# Shaping a nanobody against a SLAP domain-containing protein

The binder covers a surface where helices lie beside strands on a SLAP domain-containing protein from Bacillales. Aliphatic and aromatic side chains share this patch with polar and charged ones.

Target sequence: MQKLQYEPAWDKAISAQDRLLIEQVFQQTKEQDKRISCCLIRTAINHKQQKLIITLIHNRTDQQLKFRNTEISIITETEKITQNFTIDALQIPPFCSMPWTFIFDESIDFQFTEIKQIDIEI

Starting nanobody: EVQLVESGGGLVQPGGSLTLSCAASGFTFDYYDDAWYRQAPGKKRELVAGITNLGITYYMDSVKGRFTISRDNAKNSVYLQMNSLRAEDTAVYYCARKELGPGPGLSTRDSWGQGTLVTVSS

Structure prediction before any mutation:
Amino acid sequence: MQKLQYEPAWDKAISAQDRLLIEQVFQQTKEQDKRISCCLIRTAINHKQQKLIITLIHNRTDQQLKFRNTEISIITETEKITQNFTIDALQIPPFCSMPWTFIFDESIDFQFTEIKQIDIEI
Amino acid sequence: EVQLVESGGGLVQPGGSLTLSCAASGFTFDYYDDAWYRQAPGKKRELVAGITNLGITYYMDSVKGRFTISRDNAKNSVYLQMNSLRAEDTAVYYCARKELGPGPGLSTRDSWGQGTLVTVSS
């Protein structure tokens, strides 16, 4: 049974409105054939002009998902854009989904409207 | 200098329909979530519906299937279509715009309109 969980800092910071949003995305996307998937929820740009990609990550496997030099790919109609992430705080238990924000370097050039898919390369 | 102005409230019979509008002005950044809240006399303000900058919508349970939030970026406007109205939908409805923040949370600043009254009565 897939379960929604929050990393402790997220759990403390998240508003009731954003919690409702993430719960609805979870209910709509929790059951799919792909064993590991990443759903786009929201995008933003911070003061350093870095692109923030707010996601819900589904781990539908029986093993913990960890992020050590893990490649995250943004798939557009024309490009595959990648960046590697090491995120000690993000450990996703078996059969759990967790929201997470990936911050891409300002040098990476893509438009948020072009995003077709986000892949986690394990 | 930023403003949100609601309109479209009024008196309507049970089972009727009403469209609320929210005109936004003075905002210089495009990374906002928009929402409708309502407050009935003697009750706490509650979230009704929200829409992310990517167009993802979410609703409180009691309005799901009856209310639809939408956004027209060209007109800088947010709408709430309310169908199958019930007496318990009577409230002052407020438009809110939430600025996205740079931290692990999702939003940091809210702007609010003055409200528009919806009365559902036979």

Numbering runs sequentially along each chain and follows no antibody scheme. All structures and effects on binding are computed with a model, not measured. Each step makes one or more substitutions in the running best, beginning with the starting nanobody.

## CDR2 and CDR3 across the patch

What is the verdict on L100V? It is predicted to be beneficial. Binder Leu100, in CDR3, rests against Arg42 and Ala44 on a target strand, and valine keeps both contacts. The shorter, branched side chain may fill the same space with less flexibility, though the contacts alone do not explain the gain. L100V is carried forward.

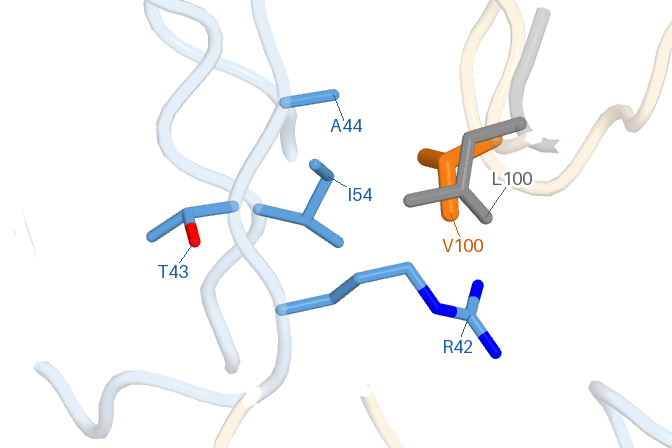
L100V beside target Arg42, Thr43 and Ala44, with the old side chain in gray, the new one in orange and target residues in blue. In every panel, a dashed line is a polar contact in that particular model; the description keeps to bonds found in a majority of the models.

Should we worry about L54Y, Y58N and K98L together, or welcome them? Binding is predicted to worsen greatly. In the running best, CDR2 Leu54 lies along target Leu40 through Thr43, and CDR3 Lys98 leans on target Gln17. Binder Tyr58, also in CDR2, hydrogen-bonds to Gln17 and covers Leu20, Leu21 and Gln24 on the same target helix.

The variant cannot be placed reliably, so its contacts are unknown. Added bulk at 54, the lost ring at 58 or the lost polar tip at 98 could each contribute. The set is dropped.

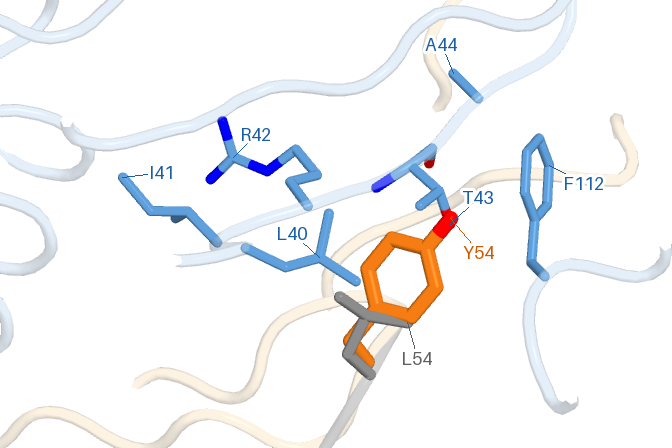
L54Y near target Leu40 through Ala44 and Phe112, with the variant laid onto the earlier design's pose.

Is the nanobody a worse binder than the running best after T52Q, G101L and P104Y? Yes, it is predicted to bind far worse. Beforehand, CDR2 Thr52 touches target Leu21, while in CDR3 Gly101 grazes target Leu52 and Pro104 meets target Trp10. No dependable bound structure emerges afterward. All the new side chains are larger, and replacing glycine and proline may also reshape CDR3, but the causes cannot be separated. The running best stands.

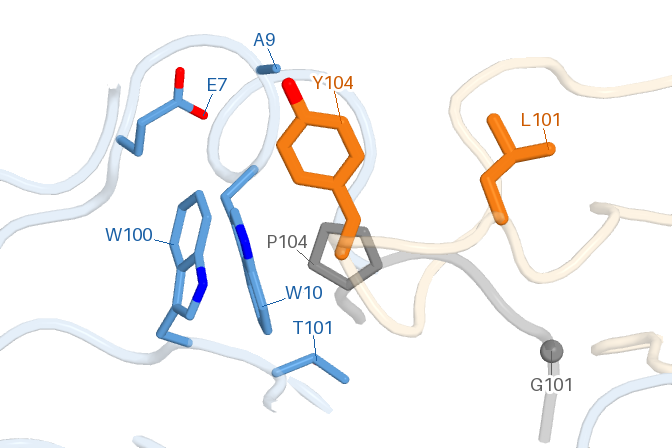
P104Y and G101L with target Glu7, Ala9, Trp10, Trp100 and Thr101.

Does L54V weaken or strengthen the grip on the target? It strengthens the predicted grip. Binder Leu54 contacts target Leu40, Ile41, Arg42 and Thr43, whereas valine touches only Leu40 and Thr43. A compact hydrophobic group may sit more comfortably against this strand, even though it reaches less of it. L54V joins the running best.

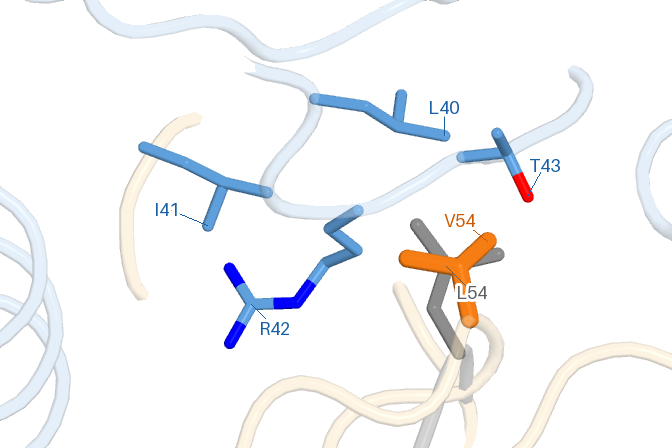
L54V beside target Leu40, Ile41, Arg42 and Thr43.

## CDR2 against the target helix

How does Y58A fare? It is predicted to be strongly detrimental. Binder Tyr58 hydrogen-bonds to target Gln17 and lies against that residue, Leu20 and Leu21. Alanine still touches the leucines but loses Gln17, as does binder Lys98. A new contact between binder Pro104 and target Ala13 appears not to compensate. Tyr58 stays.

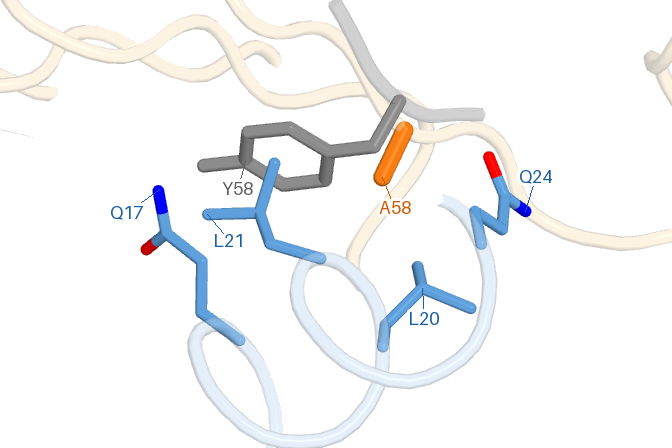
Y58A facing target Gln17, Leu20, Leu21 and Gln24.

Is Y58S a cause for concern or for confidence? For concern, since predicted binding is much weaker. Of the tyrosine's partners, serine keeps only target Leu21. Nearby, binder Ile56 loses target Leu21 while binder Thr52 gains target Ile41. A hydroxyl alone seems insufficient: the ring probably both covers the leucines and carries the hydroxyl out to target Gln17. The substitution is set aside.

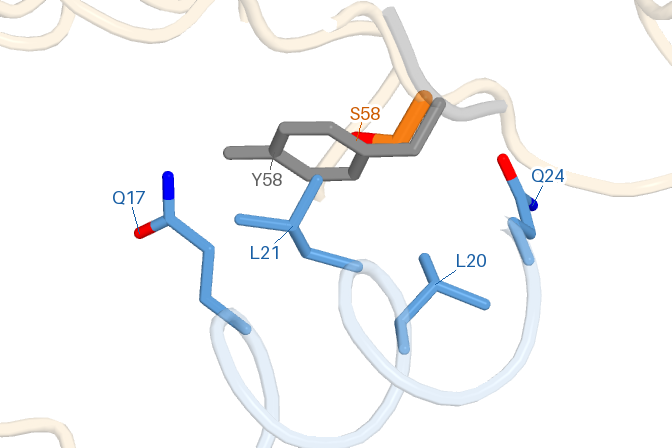
Y58S facing target Gln17, Leu20, Leu21 and Gln24.

## The loops around target Arg42

Does P104N leave a worse binder than the running best? No, it is predicted to bind better. Binder Pro104 rests on target Trp10, and asparagine trades this for a backbone hydrogen bond to target Thr101. Its CDR3 neighbors adjust too: Leu106 picks up Trp10, while Gly105 and Ser107 gain backbone hydrogen bonds to target Arg42 and Asp18, respectively.

Proline restricts the backbone and has no amide hydrogen to donate, so replacing it plausibly lets the loop settle against these polar groups. P104N is carried forward.

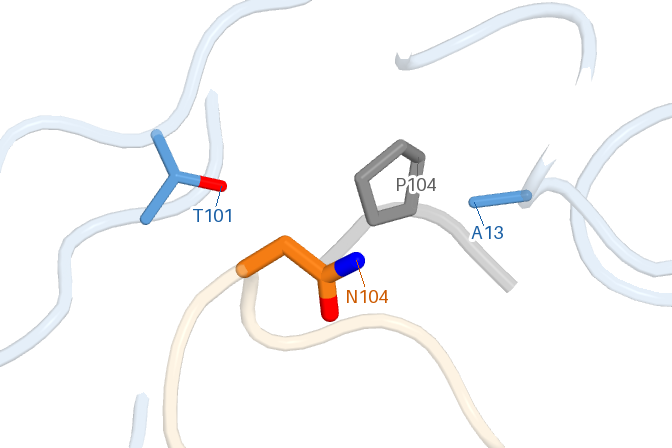
P104N near target Ala13 and Thr101, with the old binder laid onto the new pose.

Does D33E loosen or tighten the nanobody's hold? It greatly loosens the modelled hold. Binder Asp33, in CDR1, nestles against target Arg42 and forms a salt bridge with it. Glutamate keeps the bridge but loses the close packing, and its negative charge lies near target Asp18. The charge is unchanged, so the extra length probably spoils the fit. Asp33 is retained.

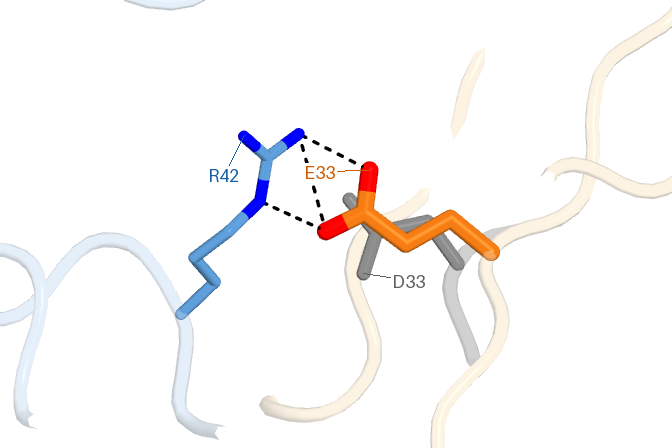
D33E beside target Arg42.

## Where the helix meets the strand

What is the verdict on T52V, Y58H and K98Y together? They are predicted to be highly detrimental. In the running best, Thr52 touches target Leu21 and Ile41 and hydrogen-bonds to the Ile41 backbone. Binder Tyr58 and Lys98 both hydrogen-bond to target Gln17.

The variant's position on the target is uncertain. Valine lacks threonine's hydroxyl, histidine is shorter than tyrosine, and tyrosine is bulkier than lysine, so any of those bonds could suffer. None of these substitutions is kept.

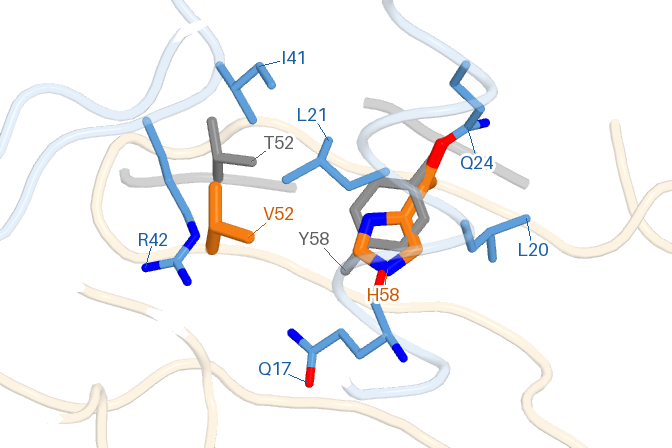
Y58H and T52V with target Gln17, Leu20, Leu21, Gln24, Ile41 and Arg42.

Need we worry about V54M, Y59H and V100Y, or can we relax? Binding is predicted to fall sharply. Binder Met54 keeps valine's contacts with target Leu40 and Thr43 and extends to Arg42 and Phe112. In CDR2, His59 preserves the backbone hydrogen bond from Tyr59 to target Gln24. Binder Tyr100 adds a hydrogen bond to target Arg42 but gives up Ala44, and binder Ser107 loses its bonds to target Asp18.

Larger groups in place of the valines may disturb how the loops sit, although no single substitution is isolated. The running best is unchanged.

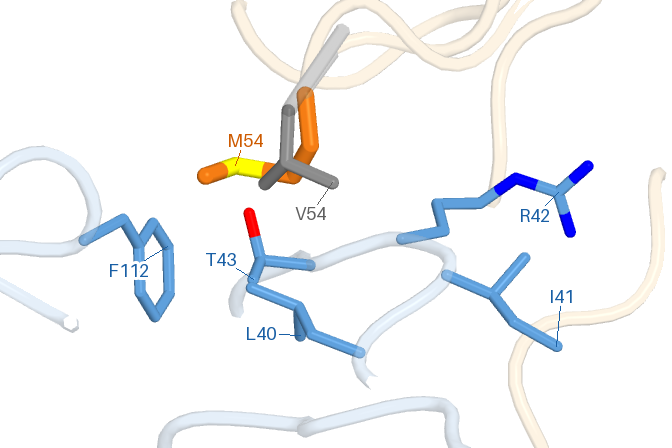
V54M beside target Leu40 through Thr43 and Phe112.

Is the nanobody any worse after Y59K? No, it is predicted to bind about the same. Both tyrosine and lysine hydrogen-bond to target Gln24 through the binder's backbone, which probably explains why such different side chains serve equally well. With no clear gain, Tyr59 remains.

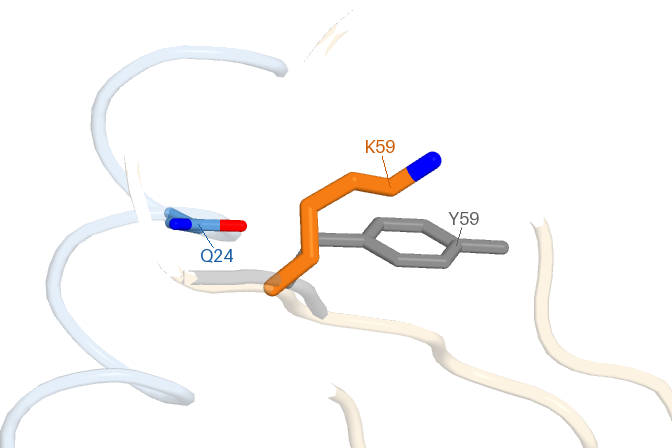
Y59K beside target Gln24.

Do D33E, V54R and Y59L together strengthen or weaken the grip? They weaken the predicted grip severely. Before the change, binder Asp33 pairs with target Arg42, Val54 meets target Leu40 and Thr43, and the Tyr59 backbone bonds to target Gln24. The new arrangement is too uncertain to read. D33E is unfavorable alone and may suffice to explain the loss, while arginine at 54 could add repulsion near target Arg42. The set is discarded.

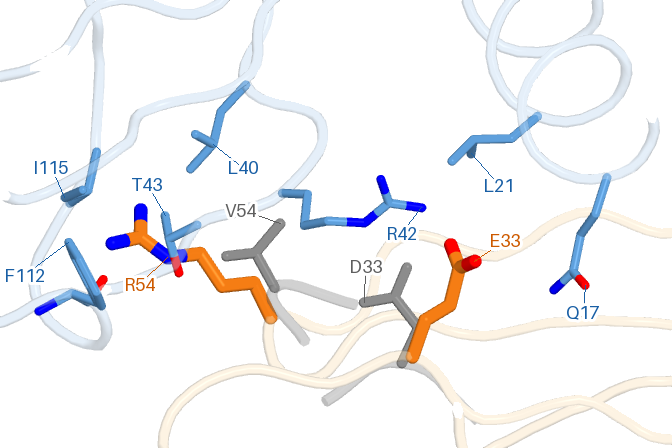
D33E and V54R near target Gln17, Leu40, Arg42, Thr43 and Phe112, with the variant laid onto the earlier design's pose.

## CDR3 beside target Trp10 and Asp18

How do V54I, G103S and L106S fare as a group? They are predicted to be detrimental. Binder Ile54 adds target Ile41 to valine's contacts. In CDR3, Gly103 only brushes target Leu52 and Ile103, and serine there finds no lasting partner. Binder Leu106 lies against target Trp10, Ala13 and Ile14, whereas Ser106 merely skims target Asp18 and Arg42.

Binder Ser107 also loses its bonds to target Asp18. The loop may be shedding support without replacing it, but the blame cannot be assigned to one substitution. The running best holds.

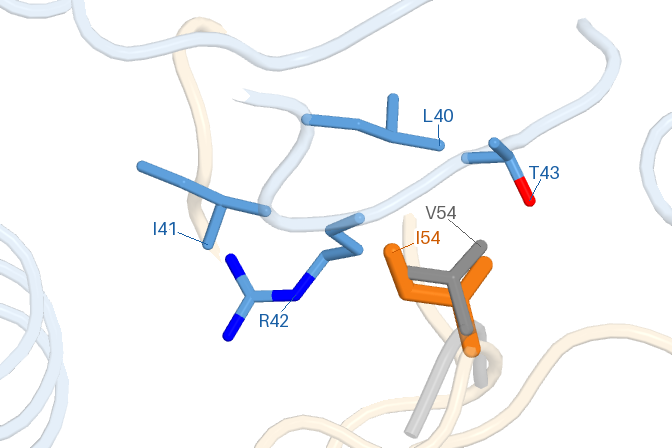
V54I beside target Leu40, Ile41, Arg42 and Thr43.

Should D33G, L106S and S107F together worry or encourage us? They should worry us, as expected binding is far poorer. They remove the side chains behind binder Asp33's salt bridge to target Arg42, Leu106's hydrophobic contacts around target Trp10, and Ser107's hydrogen bonds to target Ser15 and Asp18. No trustworthy placement shows what replaces them. The lost salt bridge is a plausible cause, though it is not tested alone. These substitutions are left behind.

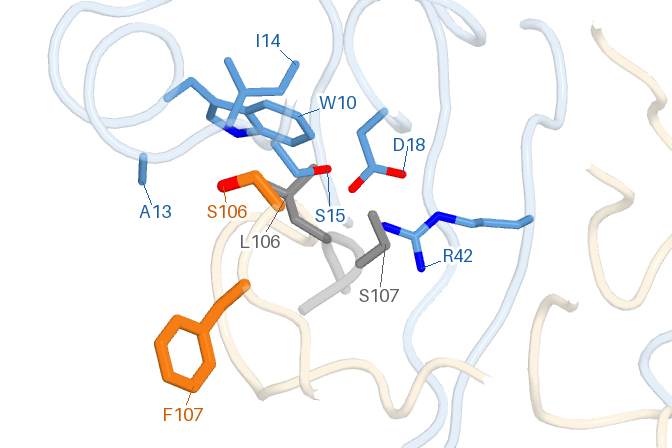
L106S and S107F with target Trp10, Ala13, Ile14, Ser15, Asp18 and Arg42.

Does S107F alone make a worse binder than the running best? No, computed binding is about the same. Binder Ser107 hydrogen-bonds to target Ser15 and Asp18, while phenylalanine instead lies against target Gln17, Asp18 and Arg42. The ring's surface contact seems to offset the lost bonds, which suggests that S107F by itself does not explain the previous step. Ser107 is kept at this step.

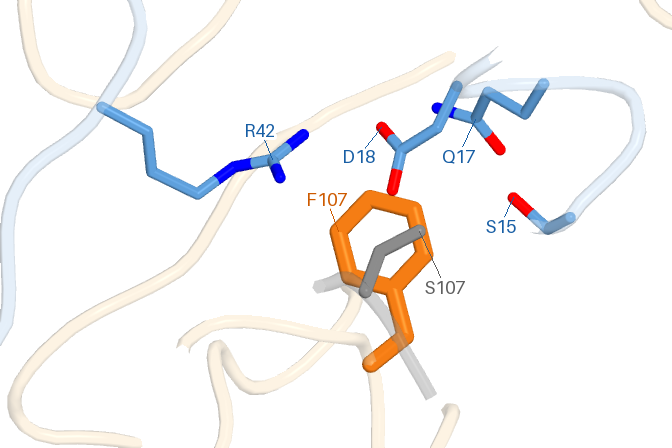
S107F among target Ser15, Gln17, Asp18 and Arg42.

Do K98Q, L106S and S107Y together weaken or strengthen the hold on the target? They strengthen the predicted hold. Binder Gln98 keeps lysine's hydrogen bond to target Gln17, without the packing. Binder Ser106 gives up leucine's hydrophobic contacts and only grazes target Asp18. Binder Tyr107 exchanges serine's bonds for contact with target Gln17 and Arg42, including a hydrogen bond to Arg42. Elsewhere, binder Asn104 leaves target Thr101 for Trp10, and binder Val54 loses target Thr43.

Tyrosine offers a ring like phenylalanine's plus a polar tip, which may make up for the missing leucine. The gain still belongs to the combination, and all three substitutions are carried forward.

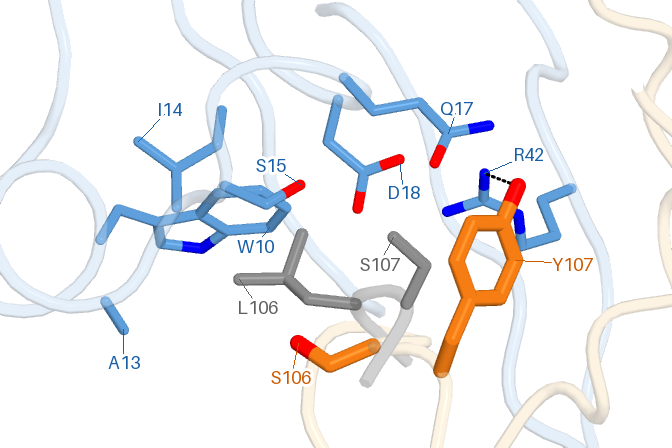
S107Y and L106S with target Trp10, Ala13, Ile14, Ser15, Gln17, Asp18 and Arg42.

## The whole interface

The best design overall carries L54V, K98Q, L100V, P104N, L106S and S107Y. It is predicted to bind far better than the starting nanobody, and its interface is modelled with confidence.

Final sequence: EVQLVESGGGLVQPGGSLTLSCAASGFTFDYYDDAWYRQAPGKKRELVAGITNVGITYYMDSVKGRFTISRDNAKNSVYLQMNSLRAEDTAVYYCARQEVGPGNGSYTRDSWGQGTLVTVSS

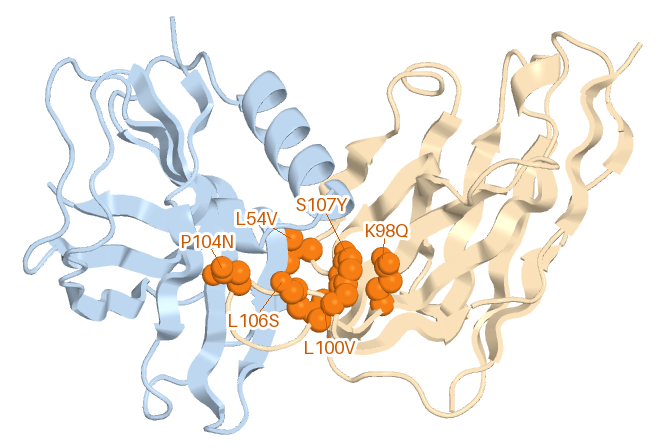
The whole final complex, with the target in pale blue, the binder in pale orange and the side chains that differ from the start as orange spheres.

The predictions favor a binder that engages both target Gln17 on the helix and target Arg42 on the strand. On the helix, they favor tyrosine at binder position 58, covering the leucines while bonding to Gln17. Binder Tyr37 and Gln98 also hydrogen-bond to that glutamine. On the strand, they favor a short acidic aspartate at binder position 33 and compact valines at 54 and 100, with binder Thr52 and Asn53 supplying hydrogen bonds to the target backbone.

In CDR3, asparagine is preferred to proline at 104. Position 107 accepts an aromatic ring, and tyrosine there is favored together with Gln98 and Ser106. In CDR2, position 59 works through its backbone and tolerates lysine.

The clearest things to avoid are small side chains at binder position 58 and the longer glutamate at 33. Bulky residues at 54 or 100, and replacements for Thr52, also deserve caution, although much of that evidence comes from steps that combine substitutions.